Q: What is the target, and where does the binder sit?

A: It is an RNA polymerase sigma factor from Thermotogota, possibly just one domain of it. A 63-residue minibinder with three helices is modelled against helices and loops in the latter half of its sequence. All structures and outcomes here are computed, by comparing predicted interfaces, and none is measured.

Q: Here are the sequences.

Target: MNEKKLVEALKRKEDWAYEVLYREFAPKIGSIAKSFLNTDDVDDVVQDVFLRIFKGIKKFRGDSKLSTWIYRIAVNVCKDYLQKYKKRNEFLTDFQEKDNEEEIYIQPEAKENVLDEVLRSITAERVQKALEKLSPEDRLLIKLRDIDGLSYEEIASVLQKPVGTVKSRLHYARKRLGNLLKEGETVER

Starting binder: MDEFYERAWKELWKILRLARKGGNKSEAKSELFEAVEEYLKEAESEDEIEFVLLLFIIYYYLI

A model of the two together, with the target as the first chain:
Amino acid sequence: MNEKKLVEALKRKEDWAYEVLYREFAPKIGSIAKSFLNTDDVDDVVQDVFLRIFKGIKKFRGDSKLSTWIYRIAVNVCKDYLQKYKKRNEFLTDFQEKDNEEEIYIQPEAKENVLDEVLRSITAERVQKALEKLSPEDRLLIKLRDIDGLSYEEIASVLQKPVGTVKSRLHYARKRLGNLLKEGETVER
Amino acid sequence: MDEFYERAWKELWKILRLARKGGNKSEAKSELFEAVEEYLKEAESEDEIEFVLLLFIIYYYLI
């Protein structure tokens, strides 16, 4: 699809352009929202993002890729949802109590191949649980970089932060995730 | 170094991307395993080892 043609049609509010955009971006927006908000119930978020695109596309000047602009909107909508949840719930009490030792660690022997031991000791469920224990910001960074493959510059534009800040925060987000996965290794008592 | 992290990330992420776009999943897991083994031999610090293992864990189960 020619992005320039698509953007012009979006600005003219042509139905076909919004259908193309929805098919391309609704799954991507939903995936970001699921990771950031840690919930599968994201239909309202996707709808709100498309409302903002519809209202704001005339202000899009092409200074960035359309996808980067859309992701910026998606992140901002998700931040609004996080603030609404904080007001209703008042605080994040459950995070502190969920660092308990629920996951079972199988101690690898002094063995020939560390990767085979990792595969035996860590499951998809443990990876998902570790991701859920991260802060929303840490989950978002790992999602954008390590899963979606955005460049540091693209992430910096989406988050409106300096590239150095993105690199540093991502480094520590990864270390926190690794530590959460290691807790399963030390819980064998 | 930034250079080790960027090289490892770029190669391992490419394996993930191709597998998720309809590549052969068994071949992708084998490629990931082999690439990770090579980067583990190259790693010079605990941080580098942890990084490579973290990507292995995440990508293996996403493929």

How do the rounds work?

A: Each mutates the baseline, the best design so far, and is compared with it. Residues mentioned with numbers above 100 are the target's, and the rest are the binder's.

Q: How does W9Y affect the thermodynamic favourability of binding?

A: It is predicted to be about the same, so W9 stays. In helix 1, the tryptophan rests against target R145 and G149 and hydrogen-bonds to D146. Tyrosine keeps the R145 contact and bonds to that residue's backbone instead, which may compensate for what it gives up.

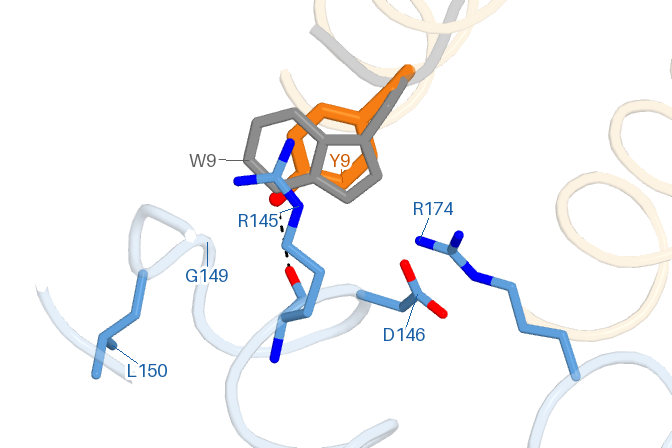
W9Y beside target R145, D146 and G149, with the old side chain gray, the new one orange and target residues blue. Each close-up shows one of several predicted models, with close polar atoms joined by dashes; the text follows the consensus of the predictions, so the two can differ.

Q: What does L54T do to binding?

A: Decline, as modelled. L54 in helix 3 lies against target R174 and L177, which threonine hardly reaches. Binder E50 also loses its salt bridge to K175, although Y61 gains contact with V127. The shorter, more polar side chain probably leaves this patch underfilled. L54 stays.

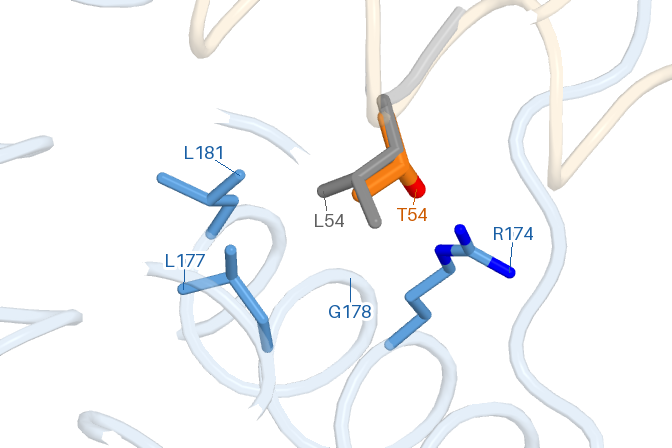
L54T beside target R174, L177, G178 and L181.

Q: Is the combination of F33K, E46K and Y61F a downgrade from the baseline?

A: No, a predicted upgrade, and all three carry forward. In helix 2, K33 keeps the phenylalanine's contact with target L115 and turns the one with D116 into a salt bridge, which suits a hydrocarbon stem with a charged tip. Nearby, binder E37 now meets L115.

In helix 3, F61 gives up the tyrosine's hydrogen bonds to the backbone of L119 and I122, but still nestles against them, T123 and A124, and adds V127. Position 46 has no lasting target contact either way. Since the mutations arrive together, none can take the credit alone.

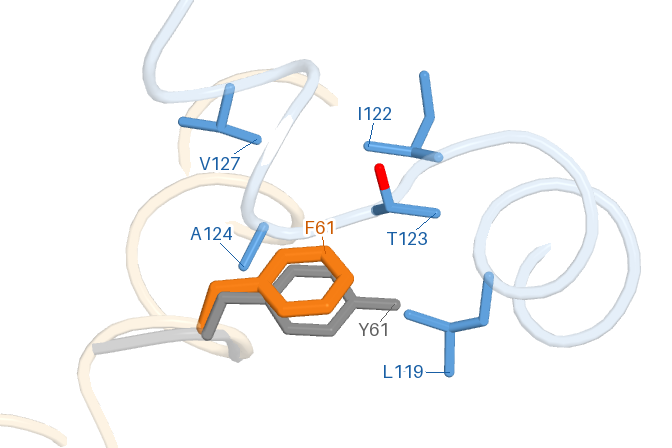
Y61F among target L119, I122, T123, A124 and V127.

Q: Should E6K with E37W and I58K be considered a gain-of-binding variant?

A: No, it is predicted to lose binding heavily, and is dropped. In the baseline, E6 in helix 1 forms a salt bridge with target R145 and a hydrogen bond with Y152, E37 touches L115, and I58 in helix 3 touches L177. The variant cannot be placed reliably, so its contacts are unknown. Repulsion from R145, crowding at L115 and a charge against nonpolar L177 are all plausible causes.

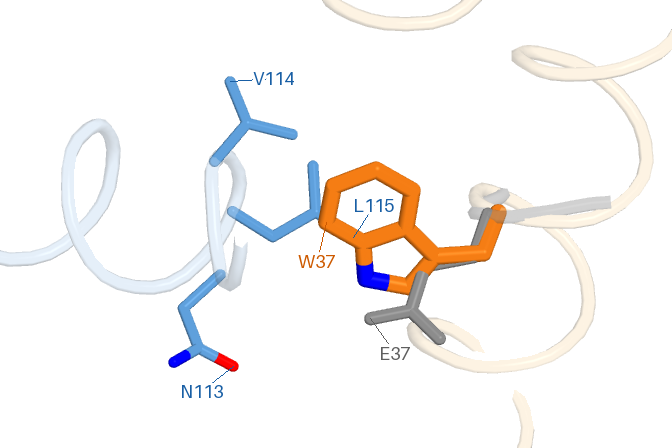
E37W, with the variant overlaid on the earlier design's pose, near target N113, V114 and L115.

Q: If Y60R were built, would it beat the baseline?

A: Probably not; it is expected to fall far short, so Y60 stays. Both side chains reach target L119 from helix 3, but with arginine the neighbouring F61 loses its own L119 contact. An aromatic ring may support this hydrophobic cluster better than a flexible, charged chain does.

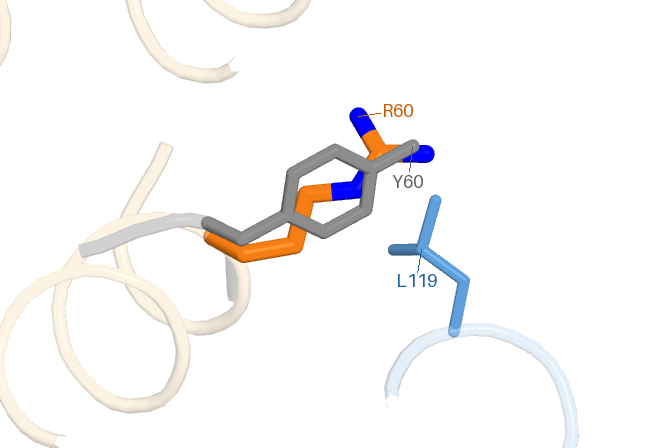
Y60R beside target L119.

Q: What happens to the favourability of binding with E50R?

A: It drops sharply in the prediction, and E50 stays. This helix 3 glutamate forms salt bridges with target K175 and K182. Arginine instead lies against I104 and I106, and binder D47 loses its bridge to K175 too. The new packing seems a poor trade for acidic partners facing the target's lysines.

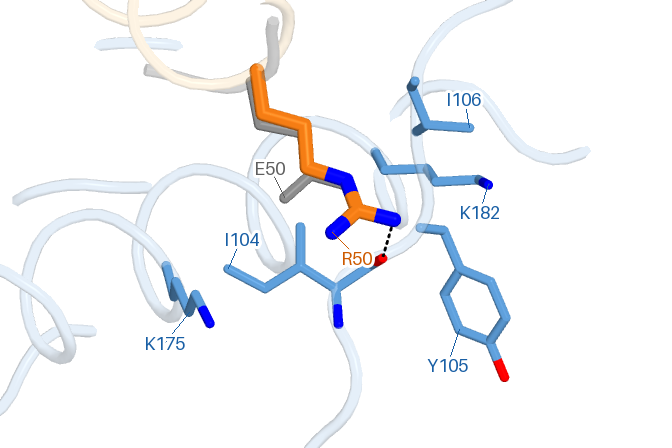
E50R with target I104, I106, K175 and K182.

Q: How would you sum up F56I?

A: A steep predicted decline, so F56 stays. Its ring extends from helix 3 to target L115, V118 and L119, whereas the isoleucine variant has no dependable placement. Being hydrophobic is apparently insufficient here, and spanning those residues may take a broad ring.

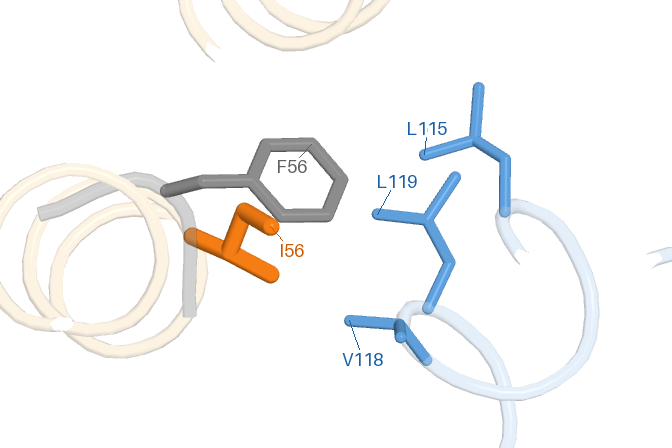
F56I beside target L115, V118 and L119.

Q: Should W13H count as a downgrade?

A: No, it is a computed upgrade and joins the baseline. W13 in helix 1 contacts target D148 and G149 and hydrogen-bonds to the backbone of I147. Histidine loses the D148 contact, keeps the others and adds a bond to the backbone of G149. A compact polar ring may fit this exposed backbone better.

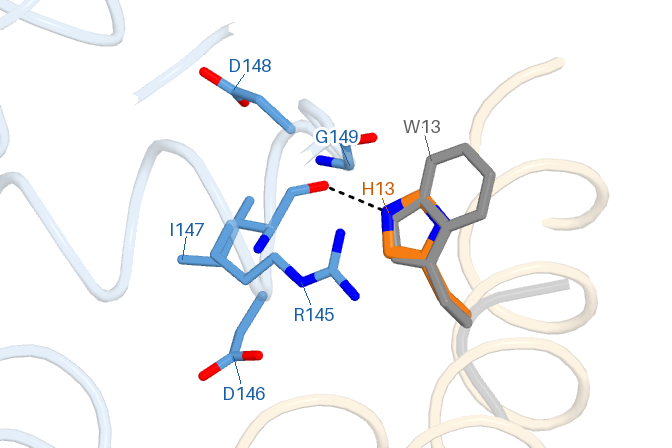
W13H beside target I147, D148 and G149.

Q: On this baseline, does L54T gain binding?

A: No, it again loses predicted binding, and L54 stays. Leucine's contacts with target R174 and L177 give way to a faint brush with those residues and G178. The change in helix 1 does not seem to relieve the need for nonpolar bulk here.

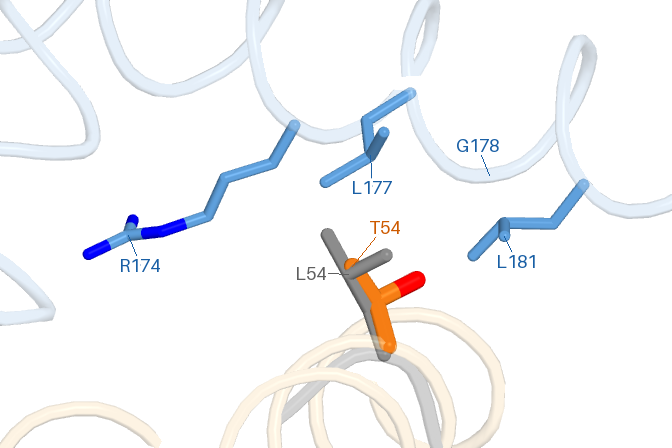
L54T with target R174, L177 and G178.

Q: Would a variant with W9Y, K41W and L62M outdo the baseline?

A: Probably not; it is modelled as weaker and is set aside. Y9 again trades contacts with target D146 and G149 for a bond to the R145 backbone. Position 41 in helix 2 only grazes K111 with either side chain, and position 62 in helix 3 keeps touching I147. W9Y alone is about neutral on the starting design, which casts some suspicion on the other two, but the contacts identify no culprit.

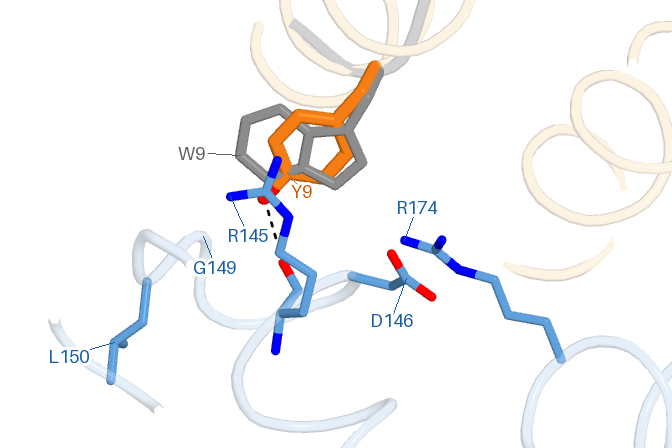
W9Y near target R145, D146 and G149.

Q: How does L53I affect the favourability of binding?

A: It is essentially unaffected in the model, so L53 stays. This helix 3 leucine skims target V114 and L115, while isoleucine skims V114 and V118. With such light contact, moving the branch point probably matters little.

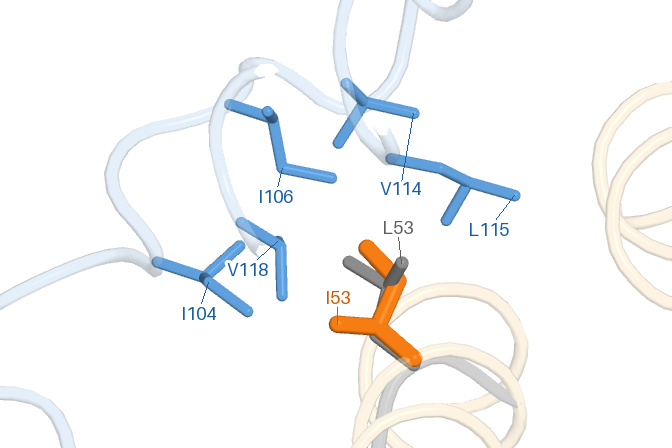
L53I near target V114, L115 and V118.

Q: What is the verdict on H13Y?

A: Decline, by prediction, so H13 stays. Tyrosine replaces the hydrogen bonds to the target backbone at I147 and G149 with a bond at D148, and leans on D148 and G149 as tryptophan does. Both larger rings trail histidine, suggesting that the placement of polar atoms counts for more than bulk.

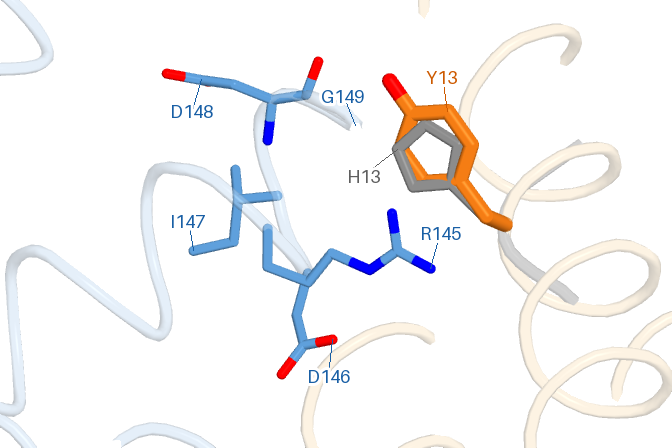
H13Y beside target I147, D148 and G149.

Q: Is K10E a step down from the baseline?

A: No, it is predicted to be a lateral move, and K10 stays. Neither side chain keeps up any target contact from this spot in helix 1, which is probably why even a charge reversal is tolerated.

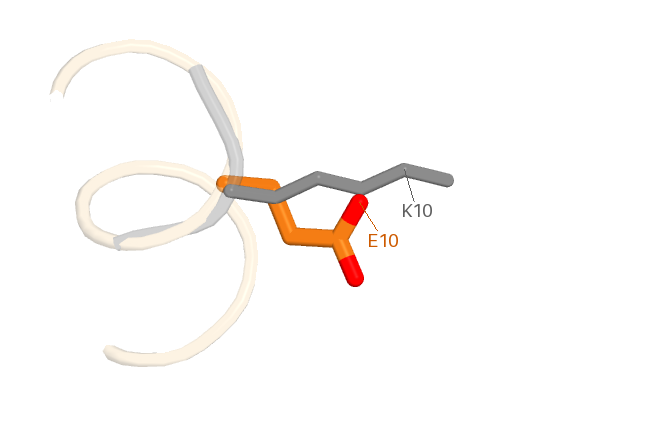
K10E, with no target residue near enough to draw.

Q: Is K41Y a gain-of-binding mutation?

A: No, the computed effect is neutral, so K41 stays. Lysine only just reaches target K111, and tyrosine makes no persistent contact. There appears to be little to lose at this edge of the interface.

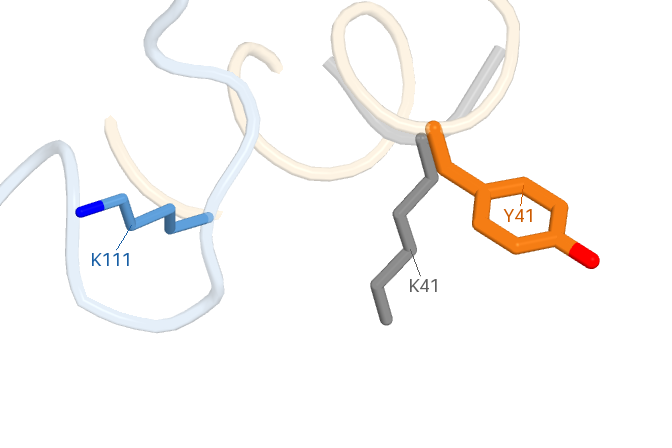
K41Y near target K111.

Q: If built, would Y59N bind better than the baseline?

A: Probably not; it is expected to fall short, and Y59 stays. From helix 3, tyrosine both lies against target D146 and hydrogen-bonds to its backbone. Asparagine keeps only the bond, so the ring's packing seems to matter.

The effects also spread. Binder W9 gains contact with L150 and a bond to the R145 backbone, and H13 a bond to the D146 backbone. However, E6 loses its bond to Y152, L40 its contact with L115, and I57 its contact with I122.

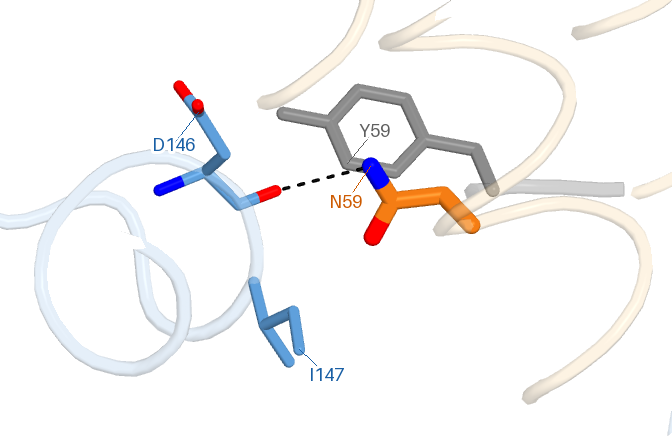
Y59N beside target D146 and I147.

Q: How do H13N, L55M and L62I together change the favourability of binding?

A: It goes down in the prediction, and none is kept. N13 bonds to the target backbone at D146 in place of I147 and G149, and no longer rests on G149. In helix 3, positions 55 and 62 still meet D146 and I147 respectively, while binder L16 gains contact with I147. Losing the histidine ring could be the cost, but this round does not isolate it.

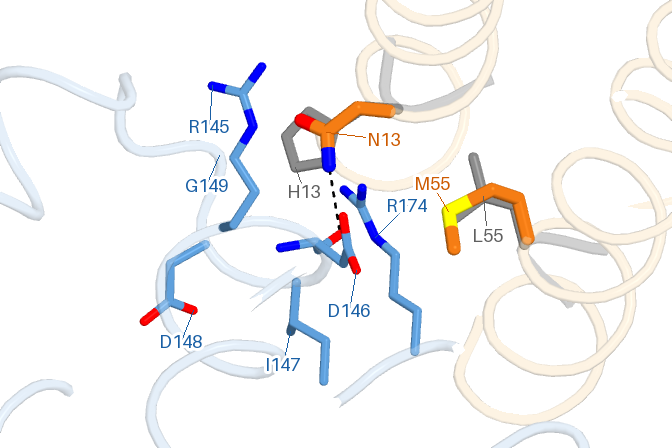
H13N and L55M with target D146, I147, G149 and R174.

Q: What is the consequence of L16F?

A: Improvement, as predicted, and F16 enters the baseline. Leucine in helix 1 scarcely reaches target D146 and I147, whereas phenylalanine settles against I147, probably filling a gap with nonpolar surface. The gain comes even though binder E50 loses its bridge to K182 and L55 its contact with D146. H13 also shifts a backbone bond from I147 to D146.

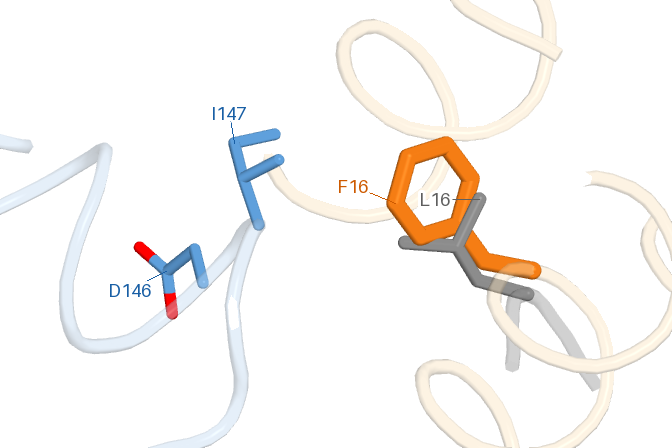
L16F beside target D146 and I147.

Q: Do M1S, R7K and W9Y together amount to a downgrade?

A: No, essentially a lateral move in the model, so the baseline stands. Position 1 at the chain's start and position 7 in helix 1 make no sustained target contact before or after. Y9 again keeps target R145 and bonds to its backbone while giving up D146 and G149. Binder E50 loses a contact with I106, at no evident net cost.

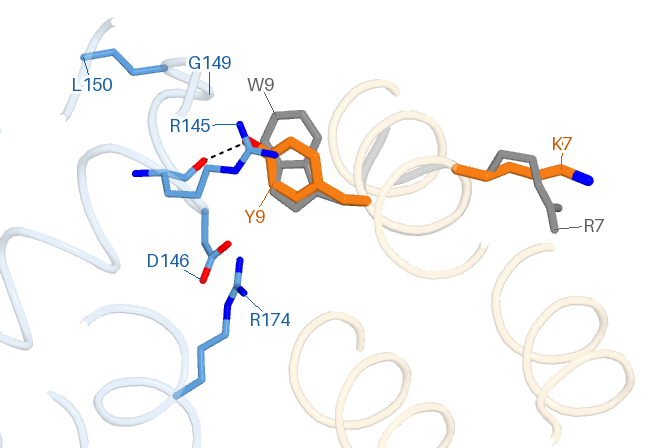
W9Y and R7K with target R145, D146 and G149.

Q: Which design is best overall?

A: The one carrying W13H, L16F, F33K, E46K and Y61F. It is predicted to bind far better than the start, and its interface is modelled with confidence.

Final binder: MDEFYERAWKELHKIFRLARKGGNKSEAKSELKEAVEEYLKEAESKDEIEFVLLLFIIYYFLI

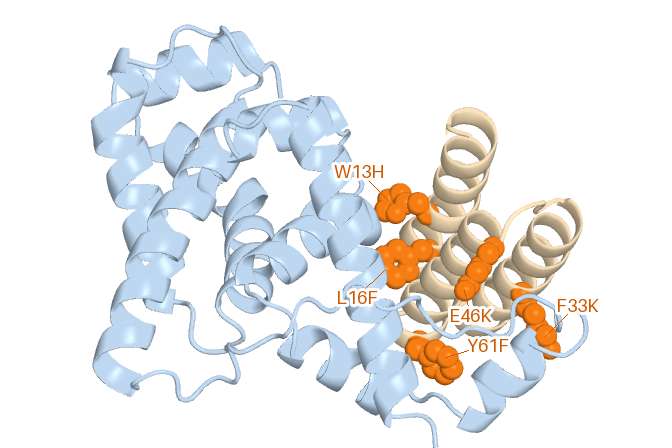
The whole final complex, with the target pale blue, the binder pale orange and side chains that differ from the start as orange spheres.

Q: So what does this target want from a binder?

A: The predictions favour a hydrophobic face on helix 3. Aromatic rings at 56, 60 and 61 cover the target stretch from L115 to V127, while L54, I57 and I58 supply aliphatic bulk around L177 and L181. Next to that face, acidic residues at 47 and 50 pair with target K175, and Y59 offers D146 both a ring and a hydrogen bond.

On helix 1, they favour histidine at 13 for the target's backbone and phenylalanine at 16 for I147, with tryptophan or tyrosine at 9 against R145. On helix 2, V36, E37 and L40 meet L115, and K33 pairs with D116, though its benefit is seen only in combination.

They argue against arginine at 50 or 60, isoleucine at 56, small polar residues at 54 or 59, and larger rings at 13. The single mutations at 10, 41 and 53, where contact is faint or absent in those rounds, make little predicted difference.